Scientist: The target is a mechanosensitive ion channel domain-containing protein from Thiobacillus sp., possibly just one domain of it: MNRRLDIEVGVAYGSDPAQVVALLKRVIAATPDVAQHPEPTVLFLRLGASSLDFSVRACTHDFSNWANVRSDLMTRIYAALNEAGIEIPFPQQDLHLRSVSEQAAAMLATPRPTADES

The starting design is a 93-residue minibinder: GLEARAVAIARQIAYIIAQRNGLVPDGRATVEARDERDHDRDRLRVTVRQRLRGDPDRAPPEYRANFDVTITVYYYEGRPGPDVDISVERRDQ

Predicted starting complex, target first:
Amino acid sequence: MNRRLDIEVGVAYGSDPAQVVALLKRVIAATPDVAQHPEPTVLFLRLGASSLDFSVRACTHDFSNWANVRSDLMTRIYAALNEAGIEIPFPQQDLHLRSVSEQAAAMLATPRPTADES
Amino acid sequence: GLEARAVAIARQIAYIIAQRNGLVPDGRATVEARDERDHDRDRLRVTVRQRLRGDPDRAPPEYRANFDVTITVYYYEGRPGPDVDISVERRDQ
Repeated sequence: MNRRLDIEVGVAYGSDPAQVVALLKRVIAATPDVAQHPEPTVLFLRLGASSLDFSVRACTHDFSNWANVRSDLMTRIYAALNEAGIEIPFPQQDLHLRSVSEQAAAMLATPRPTADES
Repeated sequence: GLEARAVAIARQIAYIIAQRNGLVPDGRATVEARDERDHDRDRLRVTVRQRLRGDPDRAPPEYRANFDVTITVYYYEGRPGPDVDISVERRDQ
């Protein structure tokens, strides 16, 4: 029995939705533990409050290990977005930051890489 | 569910830290989730740990070390948004 994976991915406004969809499809096709049937789906869900939102919907044959398959797929998606220069925006949800370590604050304050190319 | 949302938030923050600093995930993230009772209120505590390493093709030398990112997300009963702790520690391994 196949286990369903549903992953939501948010990218920064200014990104090309067609590029993101194509990239996500390539990542799924290259991921060995993702079932090819039923065929995976990538959807551009919405113009979100602070991100363009996409859904990756797929299945895995590995029912007992689906969390690891989901984690591997997320890691591969991150790598592909990073390689393509597609920015992942900070969550604009109603988050209450309780504590941020000094190292974490420094690393979050680093300017976005594409902003420094010019 | 609520745990899945907490994990998604935590992983997104870890990936932003990685992307801004030329780092890549090093292995799978670990997730610990625990329902807790804080006085008269229930809360969900989700802790995500993700190791990051320097990508030799992109990271400057100061970021070639390993970094442990720990993000703890709390959802309290009856409250709209989570409380979040973010910690990064450099390792020499």

Where do they meet?

Colleague: The binder's first helix lies against the target's Tyr78, its Ile88 to Pro91 loop, and its Met107 and Leu108. The binder's last strand pairs with the target's backbone from His96 to Ser101. All structures and binding effects here are computed estimates that would need testing at the bench.

Scientist: Each round is compared with the template, the best design so far. Substituted residues are the binder's, and their partners are the target's. In the first helix, Gln12 hydrogen-bonds to the Pro89 backbone and rests on Pro91. Does Gln12Trp make it a weaker binder?

Colleague: Yes, it is predicted to be weaker, with no reliable placement on the target. A rigid indole may fit poorly where a flexible polar chain reached the backbone.

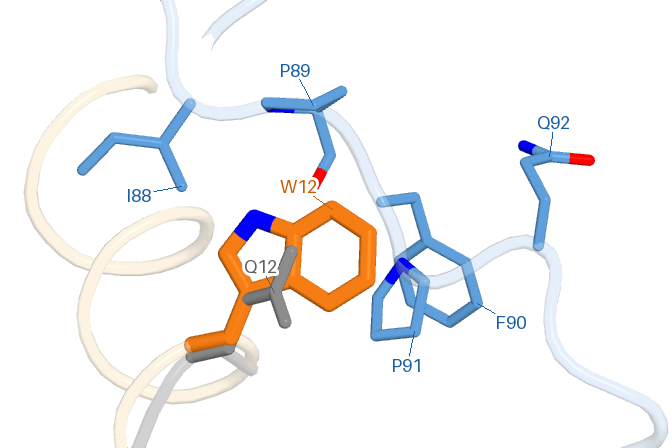
Gln12Trp laid onto the template's pose near Pro89 and Pro91, with the old side chain gray, the new one orange and target residues blue. Each close-up shows one of several predicted models, with close polar atoms joined by dashes; the discussion ignores those that don't recur across predictions.

Scientist: Arg20, further along, bonds to the Leu108 backbone and touches Thr110. Tell me whether Arg20Met affects binding.

Colleague: It seems to: predicted binding weakens and the pose becomes uncertain. Methionine's side chain cannot donate that hydrogen bond, a likely cause.

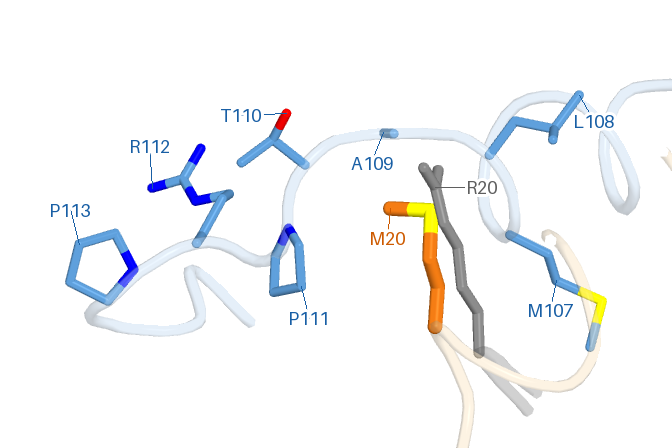
Arg20Met beside the target's Leu108 and Thr110.

Scientist: Helix residue Arg11 grazes Ser71 and Thr75, and loop residue Arg58 grazes Asn82. Does Arg11Gln+Arg58Trp improve binding, or is it a liability?

Colleague: Neither; it is computed to be about neutral, so the template stays. Gln11 bonds to Arg70 and touches Met74, while Trp58 finds no lasting partner. The new contacts bring no evident net gain.

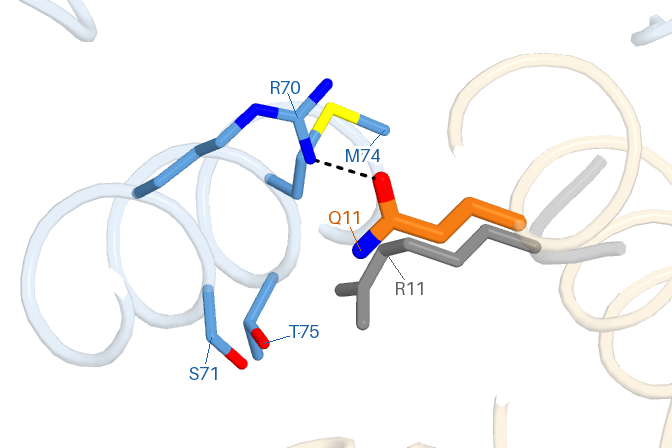
Arg11Gln with the target's Arg70, Ser71, Met74 and Thr75.

Scientist: Loop residue Pro80 brushes Asp94. In the last strand, Asp83 lies against Arg98, and Ser87 brushes Ser101 and Ala104. Is Pro80Ile+Asp83Asn+Ser87Asp likely to strengthen binding?

Colleague: No, it is predicted to weaken it, leaving the pose unresolved. Losing proline's stiffness or a negative charge near Arg98 could matter, but this round cannot separate the substitutions.

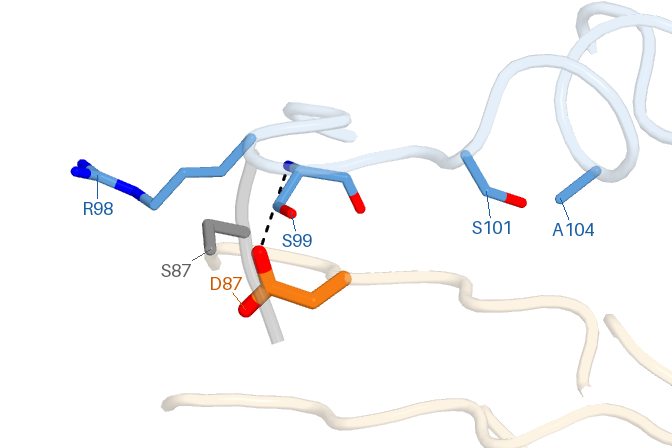
Ser87Asp near the target's Ser101 and Ala104.

Scientist: In the helix, Tyr15 sits against Tyr78, and Ile17 against Met107 and Leu108. Does Tyr15Asp+Ile17Tyr weaken binding?

Colleague: Yes, greatly, in the prediction, and no dependable pose emerges. Aspartate puts a charge where a ring was, and tyrosine may crowd the nonpolar patch. Either could be responsible.

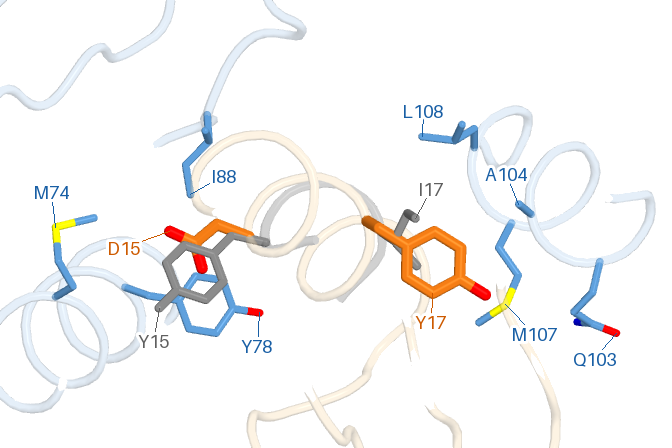
Tyr15Asp+Ile17Tyr laid onto the template's pose by Tyr78, Met107 and Leu108.

Scientist: Take Tyr15 again, on Tyr78, with loop residue Gly81, which skims Asp94. Does Tyr15His+Gly81Asp affect binding?

Colleague: It seems to: modelled binding weakens, with no clear placement. Histidine may be too small and polar to cover Tyr78 well, though Asp81 could contribute.

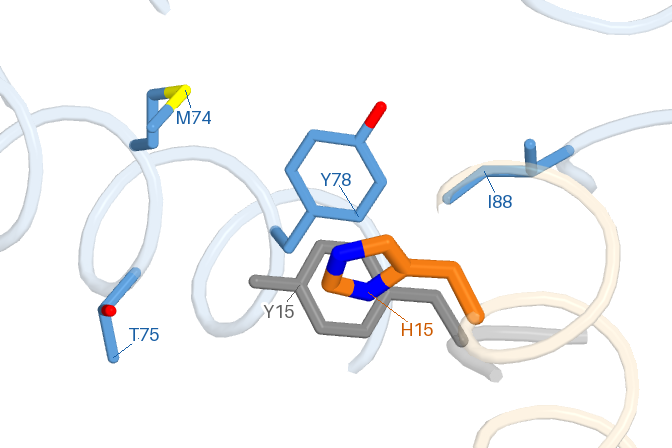
Tyr15His near the target's Met74, Tyr78 and Ile88.

Scientist: Loop residue Arg28 grazes Asn68 and Ser71. Strand residue Ile86 pairs its backbone with Ser99 and Ser101 and touches Val100 and Ala104. Is Arg28Tyr+Ile86His an improvement or a liability?

Colleague: A large predicted liability, with the pose in doubt. I suspect the polar histidine in a nonpolar spot, but it isn't tested alone.

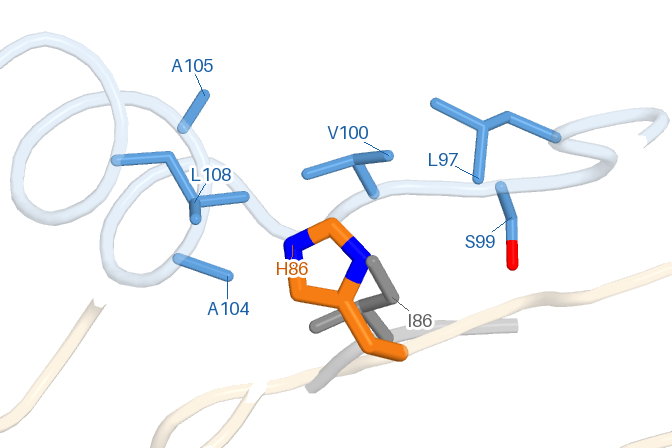
Ile86His laid onto the template's pose among Leu97, Val100 and Ala104.

Scientist: Ile17 meets Met107 and Leu108, and Ala18 meets Tyr78. Strand residue Val84 touches Leu95 and Leu97 and pairs with the His96 and Arg98 backbone. Is Ile17Leu+Ala18Gly+Val84Thr likely to strengthen binding?

Colleague: No, binding is expected to weaken, and the placement is unclear. Leucine changes the shape, glycine can loosen a helix, and threonine brings a hydroxyl among leucines. Any might contribute.

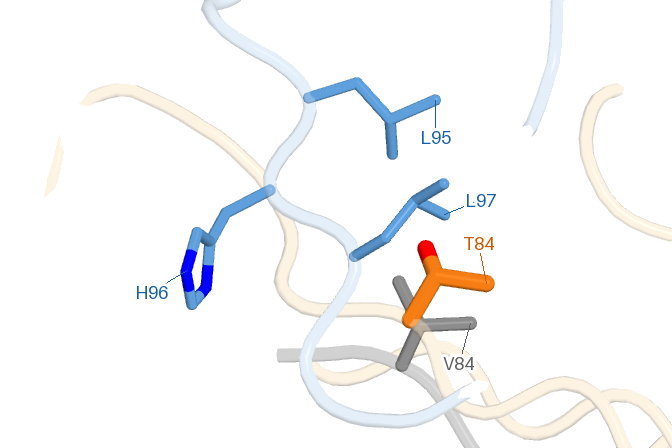
Val84Thr beside the target's Leu95, His96 and Leu97.

Scientist: Asn21, ending the helix, touches Met107 and bonds to its backbone and to Thr110. Arg28 still grazes Asn68 and Ser71. Does Asn21Met+Arg28Tyr make a weaker binder?

Colleague: Yes, weaker by prediction, without a settled pose. Methionine lacks the amide for those bonds, though Tyr28 may share the blame.

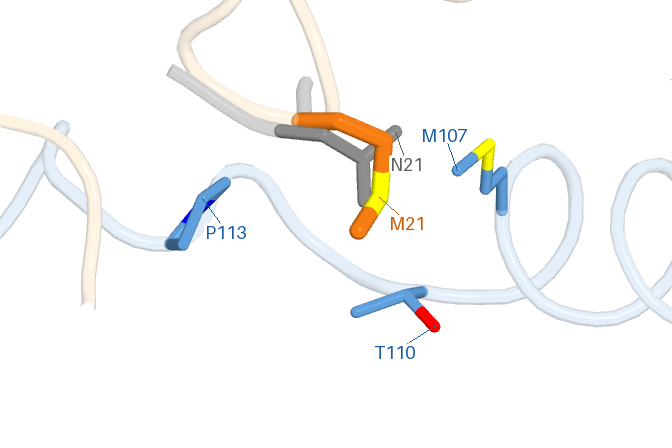
Asn21Met near the target's Met107 and Thr110.

Scientist: Ser87 only brushes Ser101 and Ala104. Tell me whether Ser87Asp alone affects binding.

Colleague: It doesn't appear to in the model, so the starting design remains the template. Asp87 rests against Ser101. The earlier loss therefore probably involved Pro80Ile or Asp83Asn.

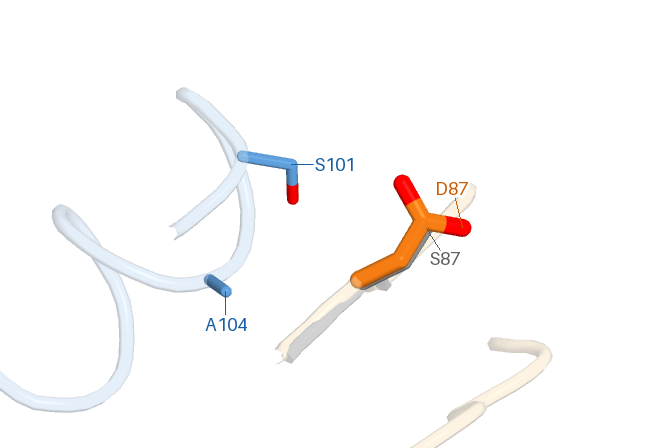
Ser87Asp with the target's Ser101 and Ala104.

Scientist: Ile16, mid-helix, lies against Ile88, Pro89 and Phe90. Does Ile16His help, or is it a liability?

Colleague: It greatly improves predicted binding and becomes the template. His16 keeps touching Pro89 and Phe90 and hydrogen-bonds to the backbone of Ile88 and Phe90. It probably satisfies polar groups that isoleucine could only cover. The binder's Arg11, Gln12 and Gln19 also gain contacts with the target's Met74, Gly10 and Glu87, respectively.

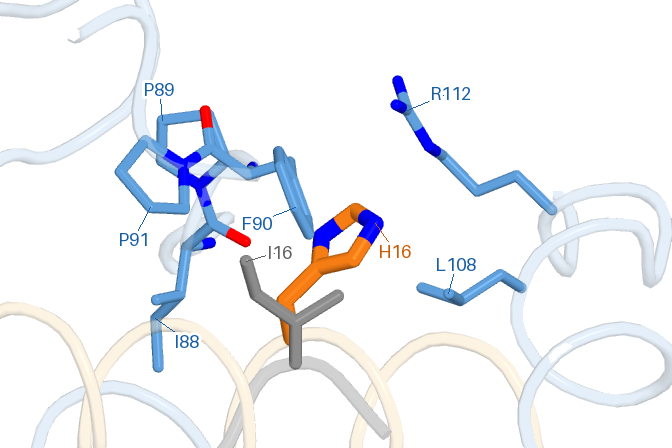
Ile16His against the target's Ile88, Pro89 and Phe90.

Scientist: Gln12 now bonds to the Gly10 and Pro89 backbone and rests on Pro91, while Tyr15 touches Tyr78 and Ile88. Is Gln12Arg+Tyr15Phe likely to strengthen binding?

Colleague: Yes, it is predicted to, and both carry forward. Arg12 keeps Pro89 and Pro91 and trades Gly10 for a bond to Ser51. Phe15 stays on Tyr78. The target's Ser71 gains a bond from the binder's Arg11 and loses one from its Ala29. Arginine's reach may help, or the more nonpolar ring; neither is isolated.

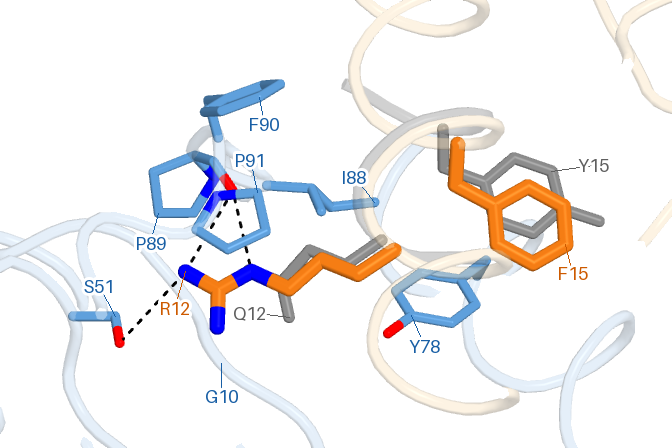
Gln12Arg+Tyr15Phe with the target's Ser51, Tyr78, Pro89 and Pro91.

Scientist: Asn21 bonds to Met107 and Thr110. Pro82, just before the last strand, touches Leu95 and pairs with the His96 backbone. Does Asn21Tyr+Pro82Gln weaken binding?

Colleague: Yes, the modelled binding is weaker. Tyr21 keeps Met107 but loses Thr110. Gln82 adds a backbone bond to Asp94, while the binder's Tyr74 loses a bond to the target's Arg98. The lost bonds may outweigh the gain.

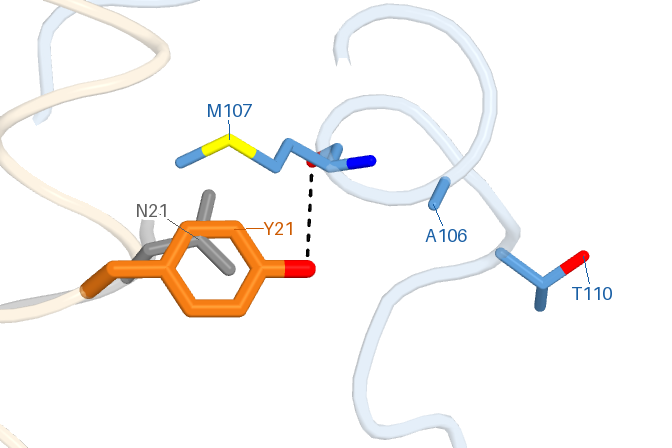
Asn21Tyr beside the target's Met107 and Thr110.

Scientist: Helix residue Ala8 grazes Met74. Ile86 now touches Phe90 and Ala104, still paired with Ser99 and Ser101. Does Ala8Ser+Ile86Asn affect binding?

Colleague: It seems to: predicted binding weakens sharply, and no trustworthy pose remains. Both polar replacements of Ile86 accompany large losses, suggesting it needs to be hydrophobic, though each comes with another substitution.

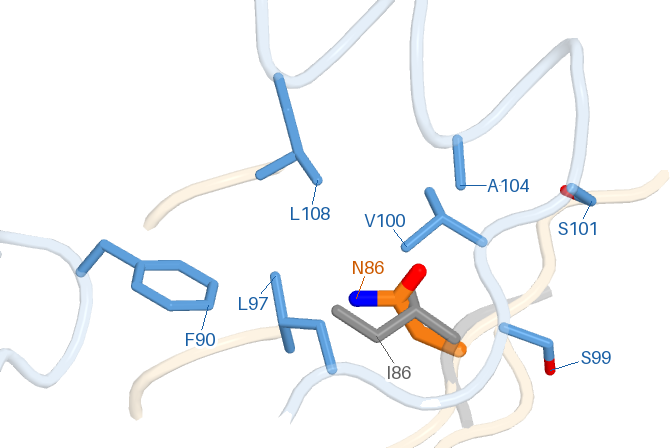
Ile86Asn laid onto the template's pose among Phe90, Leu97 and Ala104.

Scientist: Arg28 now touches Asn68, Gly81 skims Asp94, and Pro82 holds Leu95 and His96. Is Arg28Leu+Gly81His+Pro82His an improvement or a liability?

Colleague: A liability, as computed. Leu28 reaches Asn68, Ser71 and Asp72, and both histidines meet Asp94. But His82 loses Leu95, the binder's Arg11 loses Ser71, and its Arg20 nears the target's like-charged Arg112. Those costs may outweigh the added contacts.

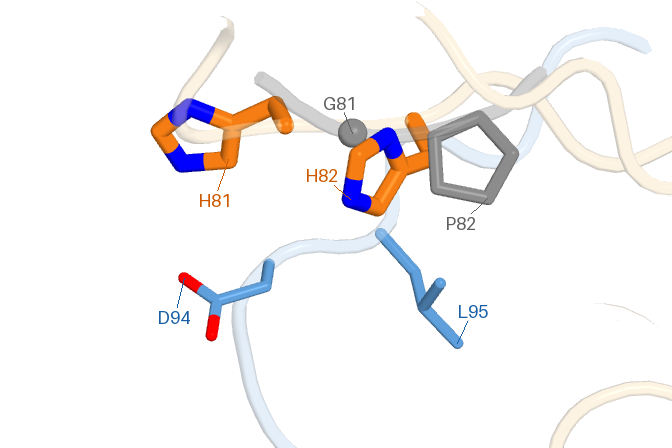
Gly81His+Pro82His by the target's Asp94 and Leu95.

Scientist: Strand residue Asp85 forms a salt bridge with Arg98 and hydrogen-bonds to Ser99. Is Asp85Ile likely to strengthen binding?

Colleague: No, it is predicted to weaken it greatly, leaving the pose undetermined. Isoleucine suits strands but offers neither charge nor side-chain hydrogen bonds, which probably explains the loss.

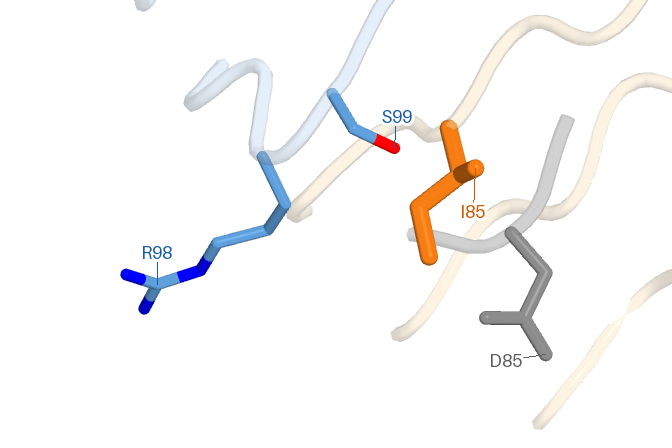
Asp85Ile beside the target's Arg98 and Ser99.

Scientist: Arg12 bonds to Ser51 and the Pro89 backbone and rests on Pro91. Does Arg12Pro make a weaker binder?

Colleague: Yes, far weaker in the prediction, with no firm placement. Proline cannot donate those bonds and probably distorts the helix.

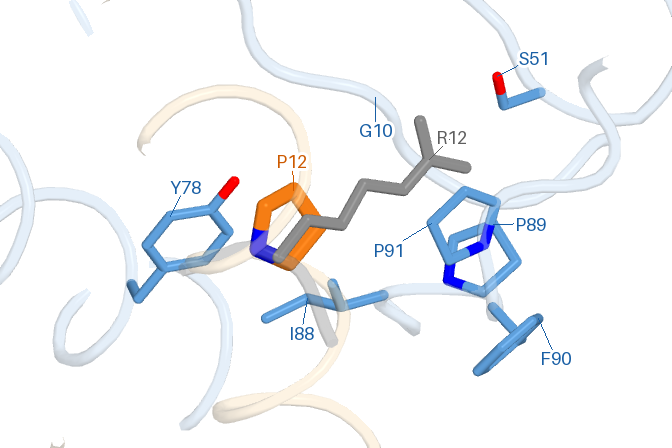
Arg12Pro laid onto the template's pose near Ser51, Pro89 and Pro91.

Scientist: Gly1 has no lasting partner, Gly81 skims Asp94, and Ser87 brushes Ser101 and Ala104. Tell me whether Gly1Ser+Gly81Asp+Ser87Asn affects binding.

Colleague: It seems to: predicted binding improves, making this the template. Ser1 stays unengaged, Asp81 rests against Asp94, Asn87 against Ser101, and the binder's Phe15 gains the target's Ile88. These contacts don't clearly explain the gain, especially with two aspartates together. The result does point toward Tyr15His in the earlier loss with Gly81Asp.

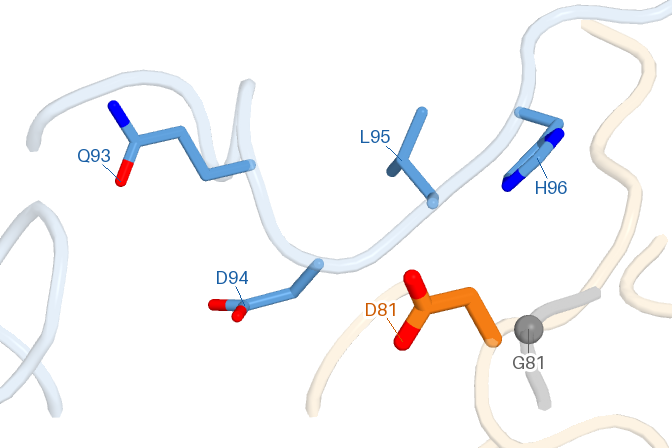
Gly81Asp near the target's Asp94 and Leu95.

Scientist: Pro82 still touches Leu95 and pairs with His96. Does Pro82Ala improve binding, or is it a liability?

Colleague: It's a predicted liability. Ala82 adds a backbone bond to Asp94 but loses Leu95, and the binder's Tyr74 loses its Arg98 bond. Every variant replacing Pro82 gains that backbone bond yet fares worse, even when Leu95 contact survives, so proline's rigidity may be what matters.

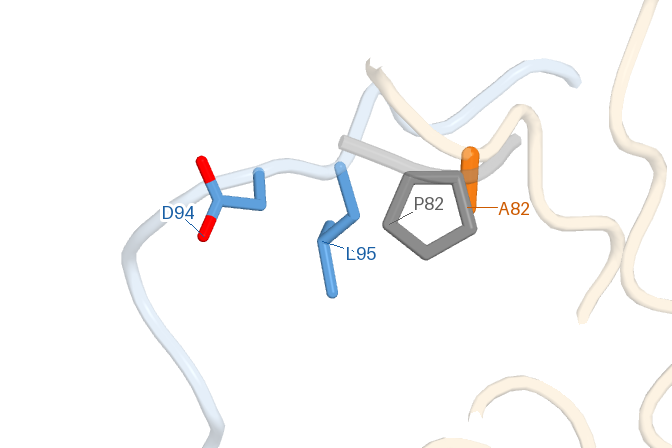
Pro82Ala beside the target's Asp94 and Leu95.

Scientist: Which design comes out best?

Colleague: The one carrying Gly1Ser+Gln12Arg+Tyr15Phe+Ile16His+Gly81Asp+Ser87Asn. It is predicted to bind far better than the start, with a confidently modelled interface: SLEARAVAIARRIAFHIAQRNGLVPDGRATVEARDERDHDRDRLRVTVRQRLRGDPDRAPPEYRANFDVTITVYYYEGRPDPDVDINVERRDQ

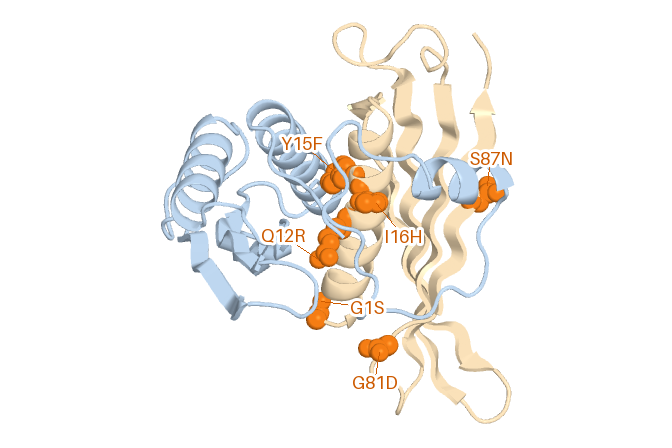
The final complex, target pale blue and binder pale orange, with side chains that differ from the start as orange spheres.

Scientist: What does this target want from a binder?

Colleague: On the binder's helix, the predictions favor hydrogen bonding to the target's exposed backbone: above all His16 at Ile88 and Phe90, with a flexible polar residue such as Arg12 near Pro89 and Ser51, and Arg20 and Asn21 at Met107 to Thr110. Alongside these, they favor a largely nonpolar ring at 15 against Tyr78 and, less certainly, Ile17 against Met107 and Leu108.

Along the binder's last strand, they favor backbone pairing with a rigid Pro82 leading in, hydrophobic side chains at 84 and 86, and Asp85 facing the target's Arg98. Position 87 tolerates small polar residues.

They disfavor tryptophan or proline at 12, nonpolar replacements at 20 and 85, and swapping out Pro82 for an extra backbone bond. Polar residues at 15 and 86 also look unfavorable, though that evidence comes only from combined substitutions.